Substitutions in a minibinder against a Magnetococcales anti-anti-sigma factor

The starting design was a helical minibinder of 90 residues, set against a mostly helical face of the anti-anti-sigma factor from a Magnetococcales bacterium. All complexes described here were modeled, and the binding outcomes drawn from them are predictions, not measurements.

Target sequence: MIKLNEQGNGSYEIVLSKSFDFENLNDFKTYLQKVTEDKAKQLSINFGQVEYIDSSALGMLMLAKHETDMSHCELRLCNVKNGHAKDVLHLVKFNQLFTIQES

Starting design: MSRKEAYAKFVEFYDMLWNPKSEKDMIEILKQLVSFMEENKEIIIPDLSEEQQESLDIVIEANKKDELTAQVIVLIYPLLNRLVAVAKSQ

In silico complex, binder last:
Amino acid sequence: MIKLNEQGNGSYEIVLSKSFDFENLNDFKTYLQKVTEDKAKQLSINFGQVEYIDSSALGMLMLAKHETDMSHCELRLCNVKNGHAKDVLHLVKFNQLFTIQES
Amino acid sequence: MSRKEAYAKFVEFYDMLWNPKSEKDMIEILKQLVSFMEENKEIIIPDLSEEQQESLDIVIEANKKDELTAQVIVLIYPLLNRLVAVAKSQ
Repeated sequence: MIKLNEQGNGSYEIVLSKSFDFENLNDFKTYLQKVTEDKAKQLSINFGQVEYIDSSALGMLMLAKHETDMSHCELRLCNVKNGHAKDVLHLVKFNQLFTIQES
Repeated sequence: MSRKEAYAKFVEFYDMLWNPKSEKDMIEILKQLVSFMEENKEIIIPDLSEEQQESLDIVIEANKKDELTAQVIVLIYPLLNRLVAVAKSQ
């Protein structure tokens, strides 16, 4: 289950689960809508627990990038660890498209 | 198809990608989107950078081969995002 944390000062965090996949789309959409409606200054997507991502997850991140750009919200992917998720993000060159904070 | 009608459809595709019924449905939406981009290539090329035009050719070729891999899928979104931004600036 993914979670939304309001961190204060216009900052939000979406904490991803072990699997970030199609089953997360509805919650992710709802959280992103709240972030943009609140005119957040920064959104962090926390990969700390992530062990698996699929093509839907990649699409969700690309859609989020557009929405945060349009709302002037800085988007970061954080706690990206060595493993499958990092390998996939690099394979599709998301390290060139997103601000990624690796751990 | 007129420029206005084409760009309205790109906004519709964007909304559809937020509401797919399944991962399989998402892939079908992406296939239809790429086919629509190909059909309207002459209309959209002026709004695309050189790099985006190269990506467009890649995704069109892959779609014809029914080979939308993850590496191809991620190229579709910058194209769509650009076209949606153009549509909303009009």

From binder helix 1, Tyr14 lay against target Leu63, His66 and Glu67, while Trp18 met target Leu25, Phe28, Lys29, Leu32 and Leu63. The following loop and helix 2 reached target Phe22, Leu25, Lys29, Ser55 and Ser56. Along binder helix 4, Gln71, Val74, Tyr77, Pro78 and Asn81 covered a largely nonpolar stretch that included target Leu58, Met62, Val92 and Phe94. Each variant was built on the running best and compared with it.

1. Asp66→Asn changed a binder loop residue that had no stable contact with the target. The substitution was predicted to be neutral and was not kept. Asn66 also stayed clear of the target, so the charge there probably mattered little. Elsewhere, binder Glu23 gained a hydrogen bond to target Ser55.

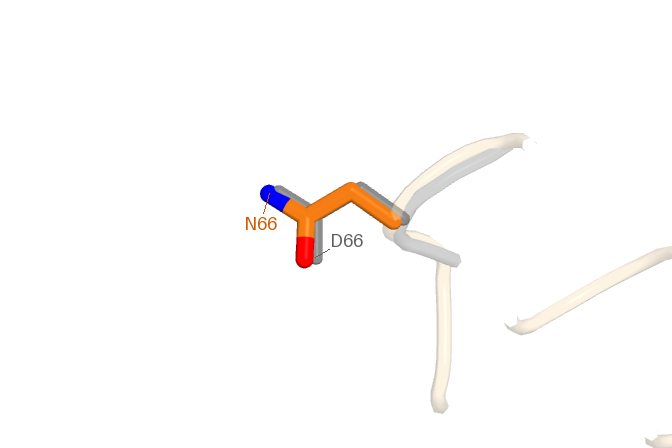
Asp66→Asn, with the old side chain in gray and the new in orange; target residues, blue in these close-ups, are too distant to appear here. Only one of the repeated predictions is pictured each time, with dashes for its possible hydrogen bonds; only those that persist from model to model count as bonds in the text.

2. Ala70→Asn and Leu75→Lys were made together in helix 4, where Ala70 grazed target Leu58 and Val92 and Leu75 made no lasting contact. Predicted affinity was higher, and this variant became the running best. Asn70 hydrogen-bonded to target Ser55 and rested against Leu58, while Lys75 remained off the interface. Either the new bond or a more polar side chain at 75 might have helped, but the pair could not separate them.

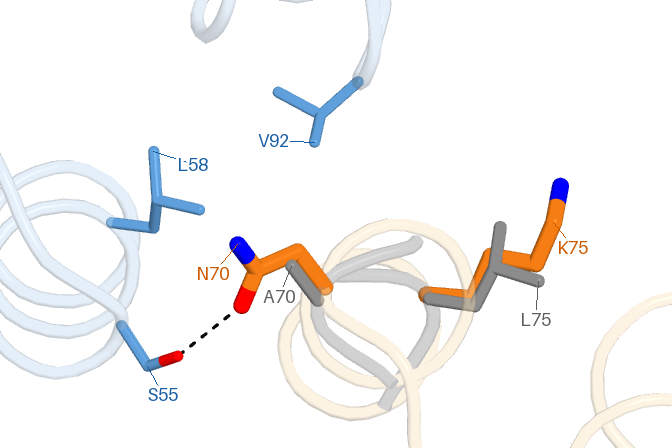
Ala70→Asn and Leu75→Lys, with target Ser55, Leu58 and Val92.

3. Asn19→Leu replaced the loop residue that hydrogen-bonded to target Lys29. Predicted affinity was much lower, and Asn19 stayed. Leu19 only brushed the lysine. A hydrocarbon side chain cannot accept a hydrogen bond, which likely explains the loss, although asparagine may also have supported the shape of the loop.

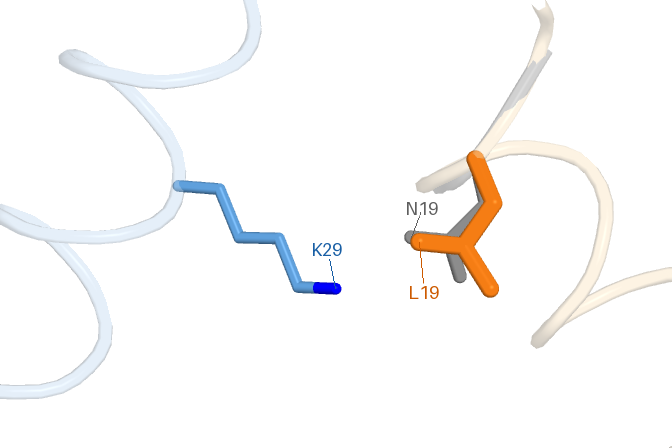
Asn19→Leu beside target Lys29.

4. Lys21→Tyr was paired with Val74→Tyr. Loop residue Lys21 skimmed target Phe22, and Val74 in helix 4 sat against target Leu58, Val92 and Phe94. The pair was predicted to be strongly deleterious and was dropped. Both tyrosines kept the same neighbors, but binder Asn70 lost its contacts with target Ser55 and Leu58, and binder Glu23 bonded to Ser55 instead. The bulky ring at 74 may have nudged helix 4 out of place, though Tyr21 could have contributed.

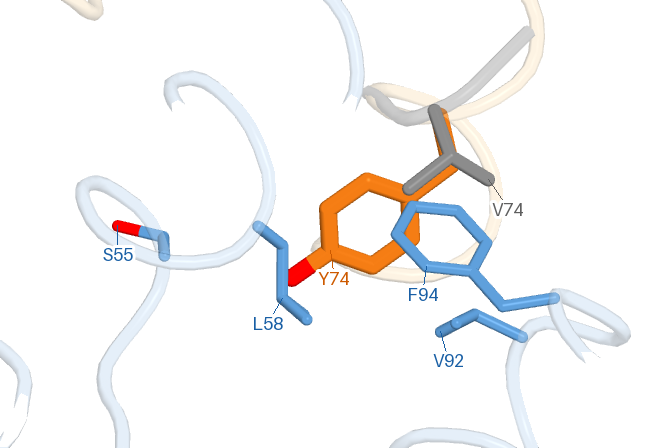
Val74→Tyr among target Ser55, Leu58, Val92 and Phe94.

5. Pro78→Ala altered a helix 4 residue that leaned on target Met62. It was predicted to be beneficial and was carried into the running best. Ala78 itself hardly reached Met62, but binder Val74 now packed against that methionine. Proline lacks the backbone NH needed for helical hydrogen bonding, so its removal plausibly let the helix settle better on the target.

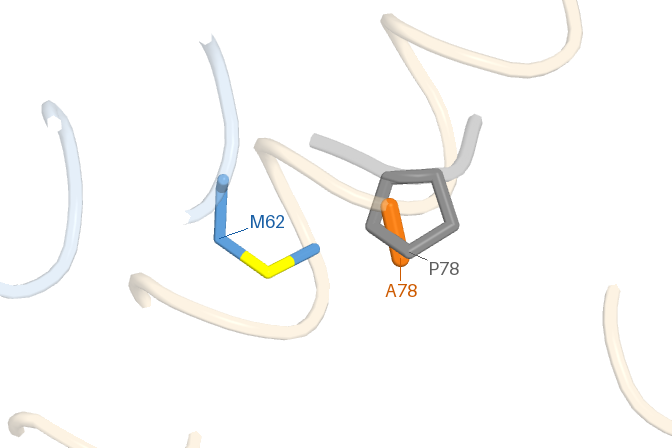
Pro78→Ala next to target Met62.

6. Gln71→Trp and Tyr77→Leu both fell in helix 4. Gln71 contacted target Leu91 and Val92, and Tyr77 spanned target Gly59, Met62 and Leu63. The variant had lower predicted affinity and was set aside. Trp71 traded Leu91 for target Lys93, and Leu77 no longer reached Leu63. Reduced coverage at 77 was a possible cause, but the tryptophan's share was unknown.

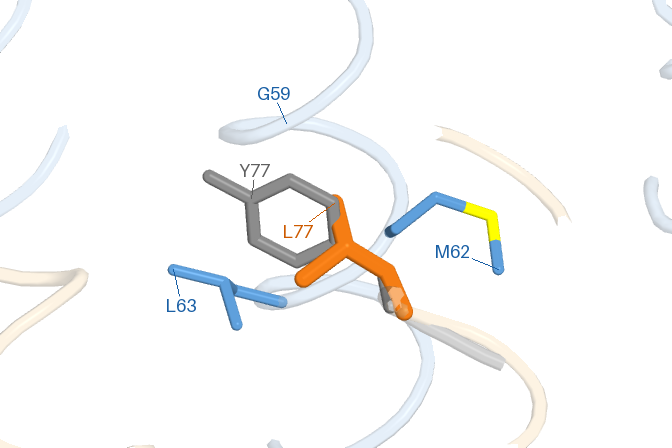
Tyr77→Leu, with target Gly59, Met62 and Leu63.

7. Tyr77→Ser, on its own, removed the ring lying across target Gly59, Met62 and Leu63. Predicted affinity was lower, so the tyrosine was retained. Ser77 touched only Met62, and binder Val74 lost its contact with that residue. Glycine leaves room on a helix surface for a broad side chain, and serine was probably too small and polar to fill it.

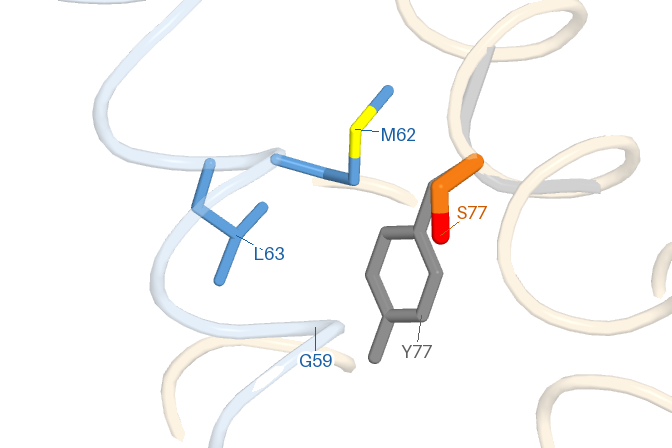
Tyr77→Ser facing target Gly59, Met62 and Leu63.

8. Val74→Tyr was combined with Asn81→Gln. Val74 was nestled among target Leu58, Met62, Val92 and Phe94, while Asn81, further along helix 4, hydrogen-bonded to the backbone of target Met62 and lay against His66. Predicted affinity was far lower, and neither substitution was kept. Gln81 preserved both interactions and added packing on Met62, whereas Tyr74 held only Phe94 and picked up target Leu97. Both variants containing Tyr74 had fared badly, suggesting too little room for the ring, although it was never tested alone.

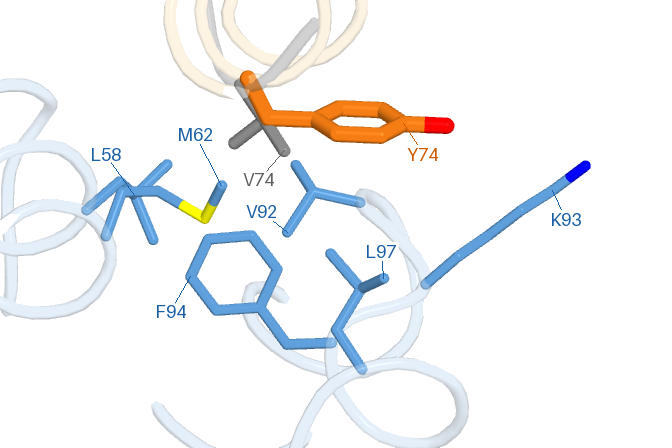
Val74→Tyr, with target Leu58, Met62, Val92, Lys93, Phe94 and Leu97.

9. Val74→Thr put a hydroxyl in place of one methyl group facing target Leu58, Met62, Val92 and Phe94. The change was predicted to be neutral, and Val74 remained. Thr74 kept only the Phe94 contact, so the contacts alone did not explain the result. Its valine-like size and branching may have mattered more than its polarity.

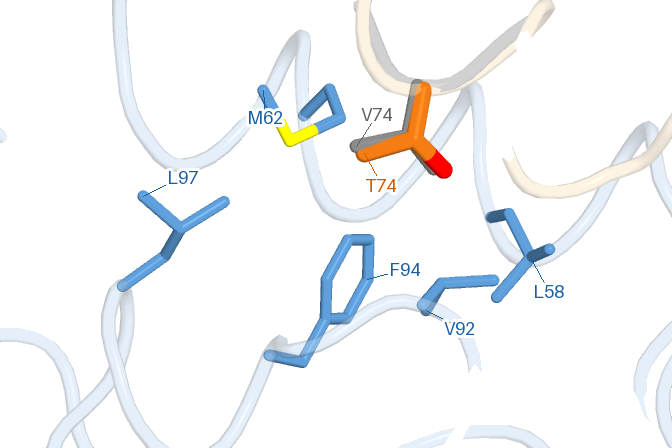
Val74→Thr amid target Leu58, Met62, Val92, Phe94 and Leu97.

10. Asn70→Ala restored the starting residue, removing the side chain that bonded to target Ser55 and touched Leu58. Predicted affinity was about the same, and the running best kept Asn70. Ala70 made only glancing contact with target Leu58 and Val92. The hydrogen bond thus appeared dispensable, hinting that Lys75 had contributed to the gain in variant 2, though Ala78 had since changed the background.

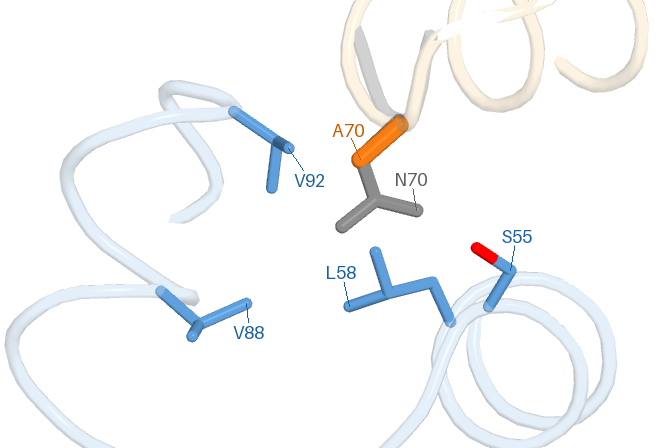
Asn70→Ala near target Ser55, Leu58, Val88 and Val92.

11. Ser22→Ala accompanied Tyr77→Asp. Ser22, in the loop, lightly touched target Phe22, and Tyr77 covered target Gly59, Met62 and Leu63. Together they were predicted to be highly deleterious and were discarded. The variant could not be placed reliably on the target, so its contacts were unknown. Burying a carboxylate against nonpolar residues is costly, making Asp77 the likelier cause, but an effect of Ala22 could not be excluded.

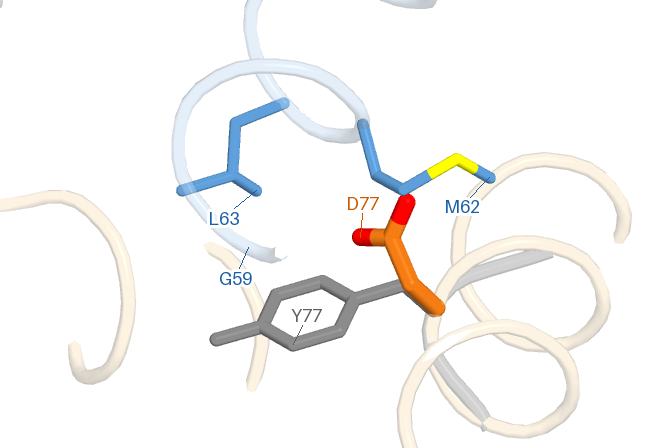
Tyr77→Asp, with the variant laid onto the earlier design's pose beside target Gly59, Met62 and Leu63.

12. Ala78→Met lengthened a side chain that only just met target Met62. Predicted affinity was essentially unchanged, and Ala78 stayed. Met78 packed against target Met62 and Leu97 to no evident advantage. This fitted the idea that the earlier gain here came from removing proline, with side-chain size mattering less.

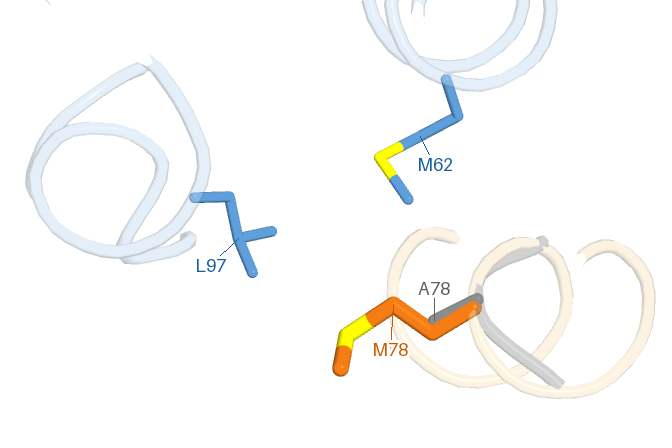
Ala78→Met, with target Met62 and Leu97.

13. Glu23→Ser was made with Gln71→Leu. Glu23 in helix 2 sat near the like charge of target Asp54, and Gln71 lay against target Leu91 and Val92. The combination was predicted to be neutral and was not adopted. Ser23 removed the charge pairing and hydrogen-bonded to target Ser56, but Leu71 kept only Val92, and binder Asn70 lost its bond to target Ser55. Gains and losses may have canceled, or all may have been small.

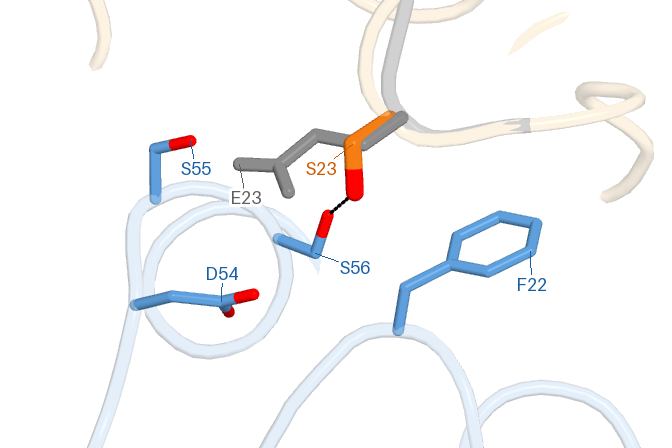
Glu23→Ser, with target Phe22, Asp54, Ser55 and Ser56.

14. Ala85→Gly removed a helix 4 methyl group in marginal contact with target His66. Predicted affinity held level, leaving the running best as it was. Gly85 was similarly marginal, so this position probably lay at the rim of the interface.

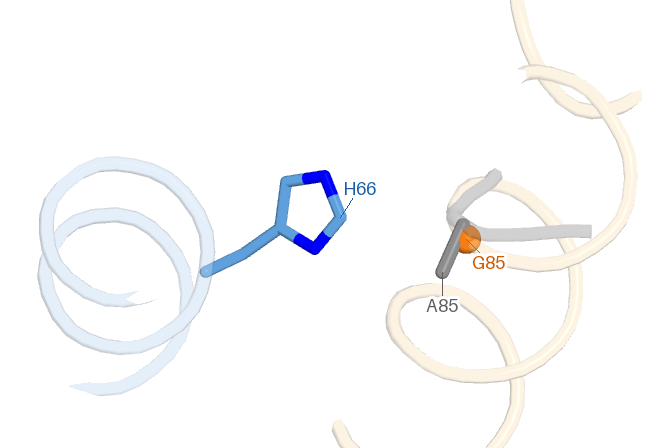
Ala85→Gly near target His66.

15. Tyr14→Asp replaced a helix 1 residue that packed against target Leu63, His66 and Glu67 and hydrogen-bonded to both Glu67 and the Leu63 backbone. Predicted affinity was sharply lower, and the variant was dropped. Asp14 made none of those interactions and brought a negative charge close to Glu67. Lost packing, lost bonds and repulsion probably all contributed.

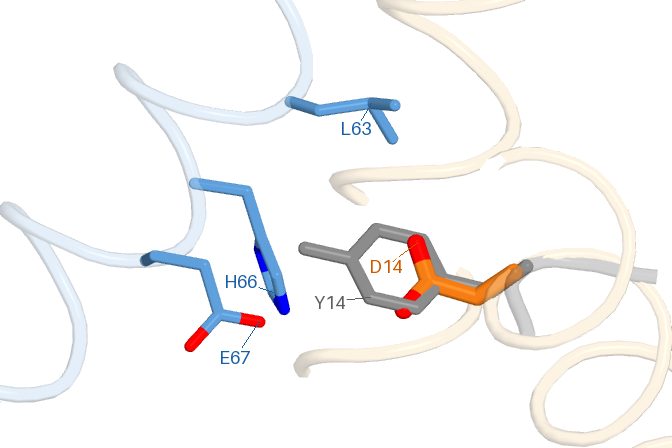
Tyr14→Asp opposite target Leu63, His66 and Glu67.

16. Tyr14→Leu was joined by Asn70→Val. Tyr14 bonded and packed around target Leu63, His66 and Glu67, while Asn70 engaged target Ser55 and Leu58. The pair was predicted to be deleterious and was not kept. Leu14 retained only packing on Leu63, and Val70 touched target Ser55, Leu58 and Val92. Binder Glu23 gained contact with target Phe22, but binder Met26 and Val74 lost target Ser55 and Met62, respectively. Because position 70 had tolerated alanine, the missing tyrosine seemed the likelier cause, though Val70 was not tested alone.

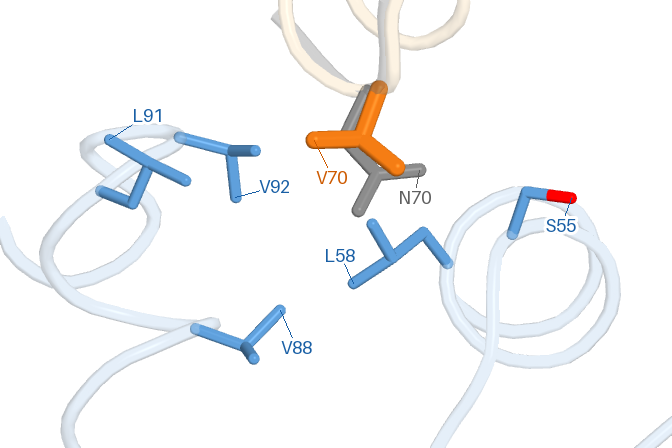
Asn70→Val, with target Ser55, Leu58, Val88, Leu91 and Val92.

The best design overall was variant 5, carrying Ala70→Asn, Leu75→Lys and Pro78→Ala. Its predicted affinity was much higher than that of the starting design, and its interface was modeled with confidence.

Final design: MSRKEAYAKFVEFYDMLWNPKSEKDMIEILKQLVSFMEENKEIIIPDLSEEQQESLDIVIEANKKDELTNQVIVKIYALLNRLVAVAKSQ

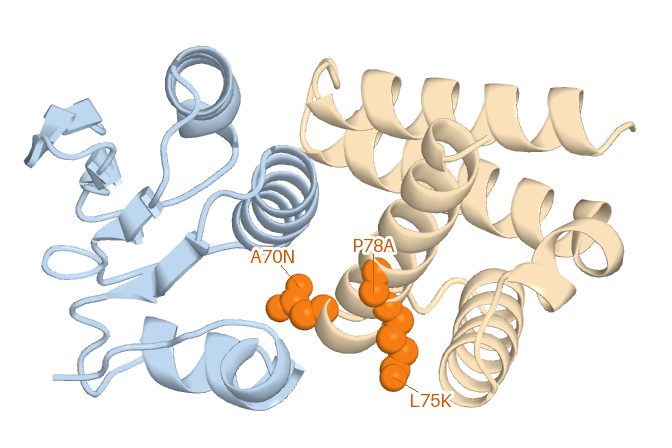
The whole final complex, with the target in pale blue, the binder in pale orange and the side chains that differ from the start as orange spheres.

For this target, the predictions favored binder Tyr14, offering a ring and a hydroxyl to target Leu63, His66 and Glu67; a hydrogen-bond acceptor such as Asn19 facing target Lys29; and a broad aromatic such as Tyr77 over target Gly59, Met62 and Leu63. Binder Trp18, Pro20 and Met26 also carried contacts but were never varied. Position 74 suited a compact, branched side chain, valine or threonine, and position 78 a helix-friendly one, alanine or methionine. Lys75 was worth retaining although its effect was never isolated, and extra contacts at 70 and 78 brought no clear predicted benefit. The predictions argued against proline at 78, leucine at 19, aspartate at 14 and serine at 77, and, on evidence from paired substitutions, against tyrosine at 74 and aspartate at 77.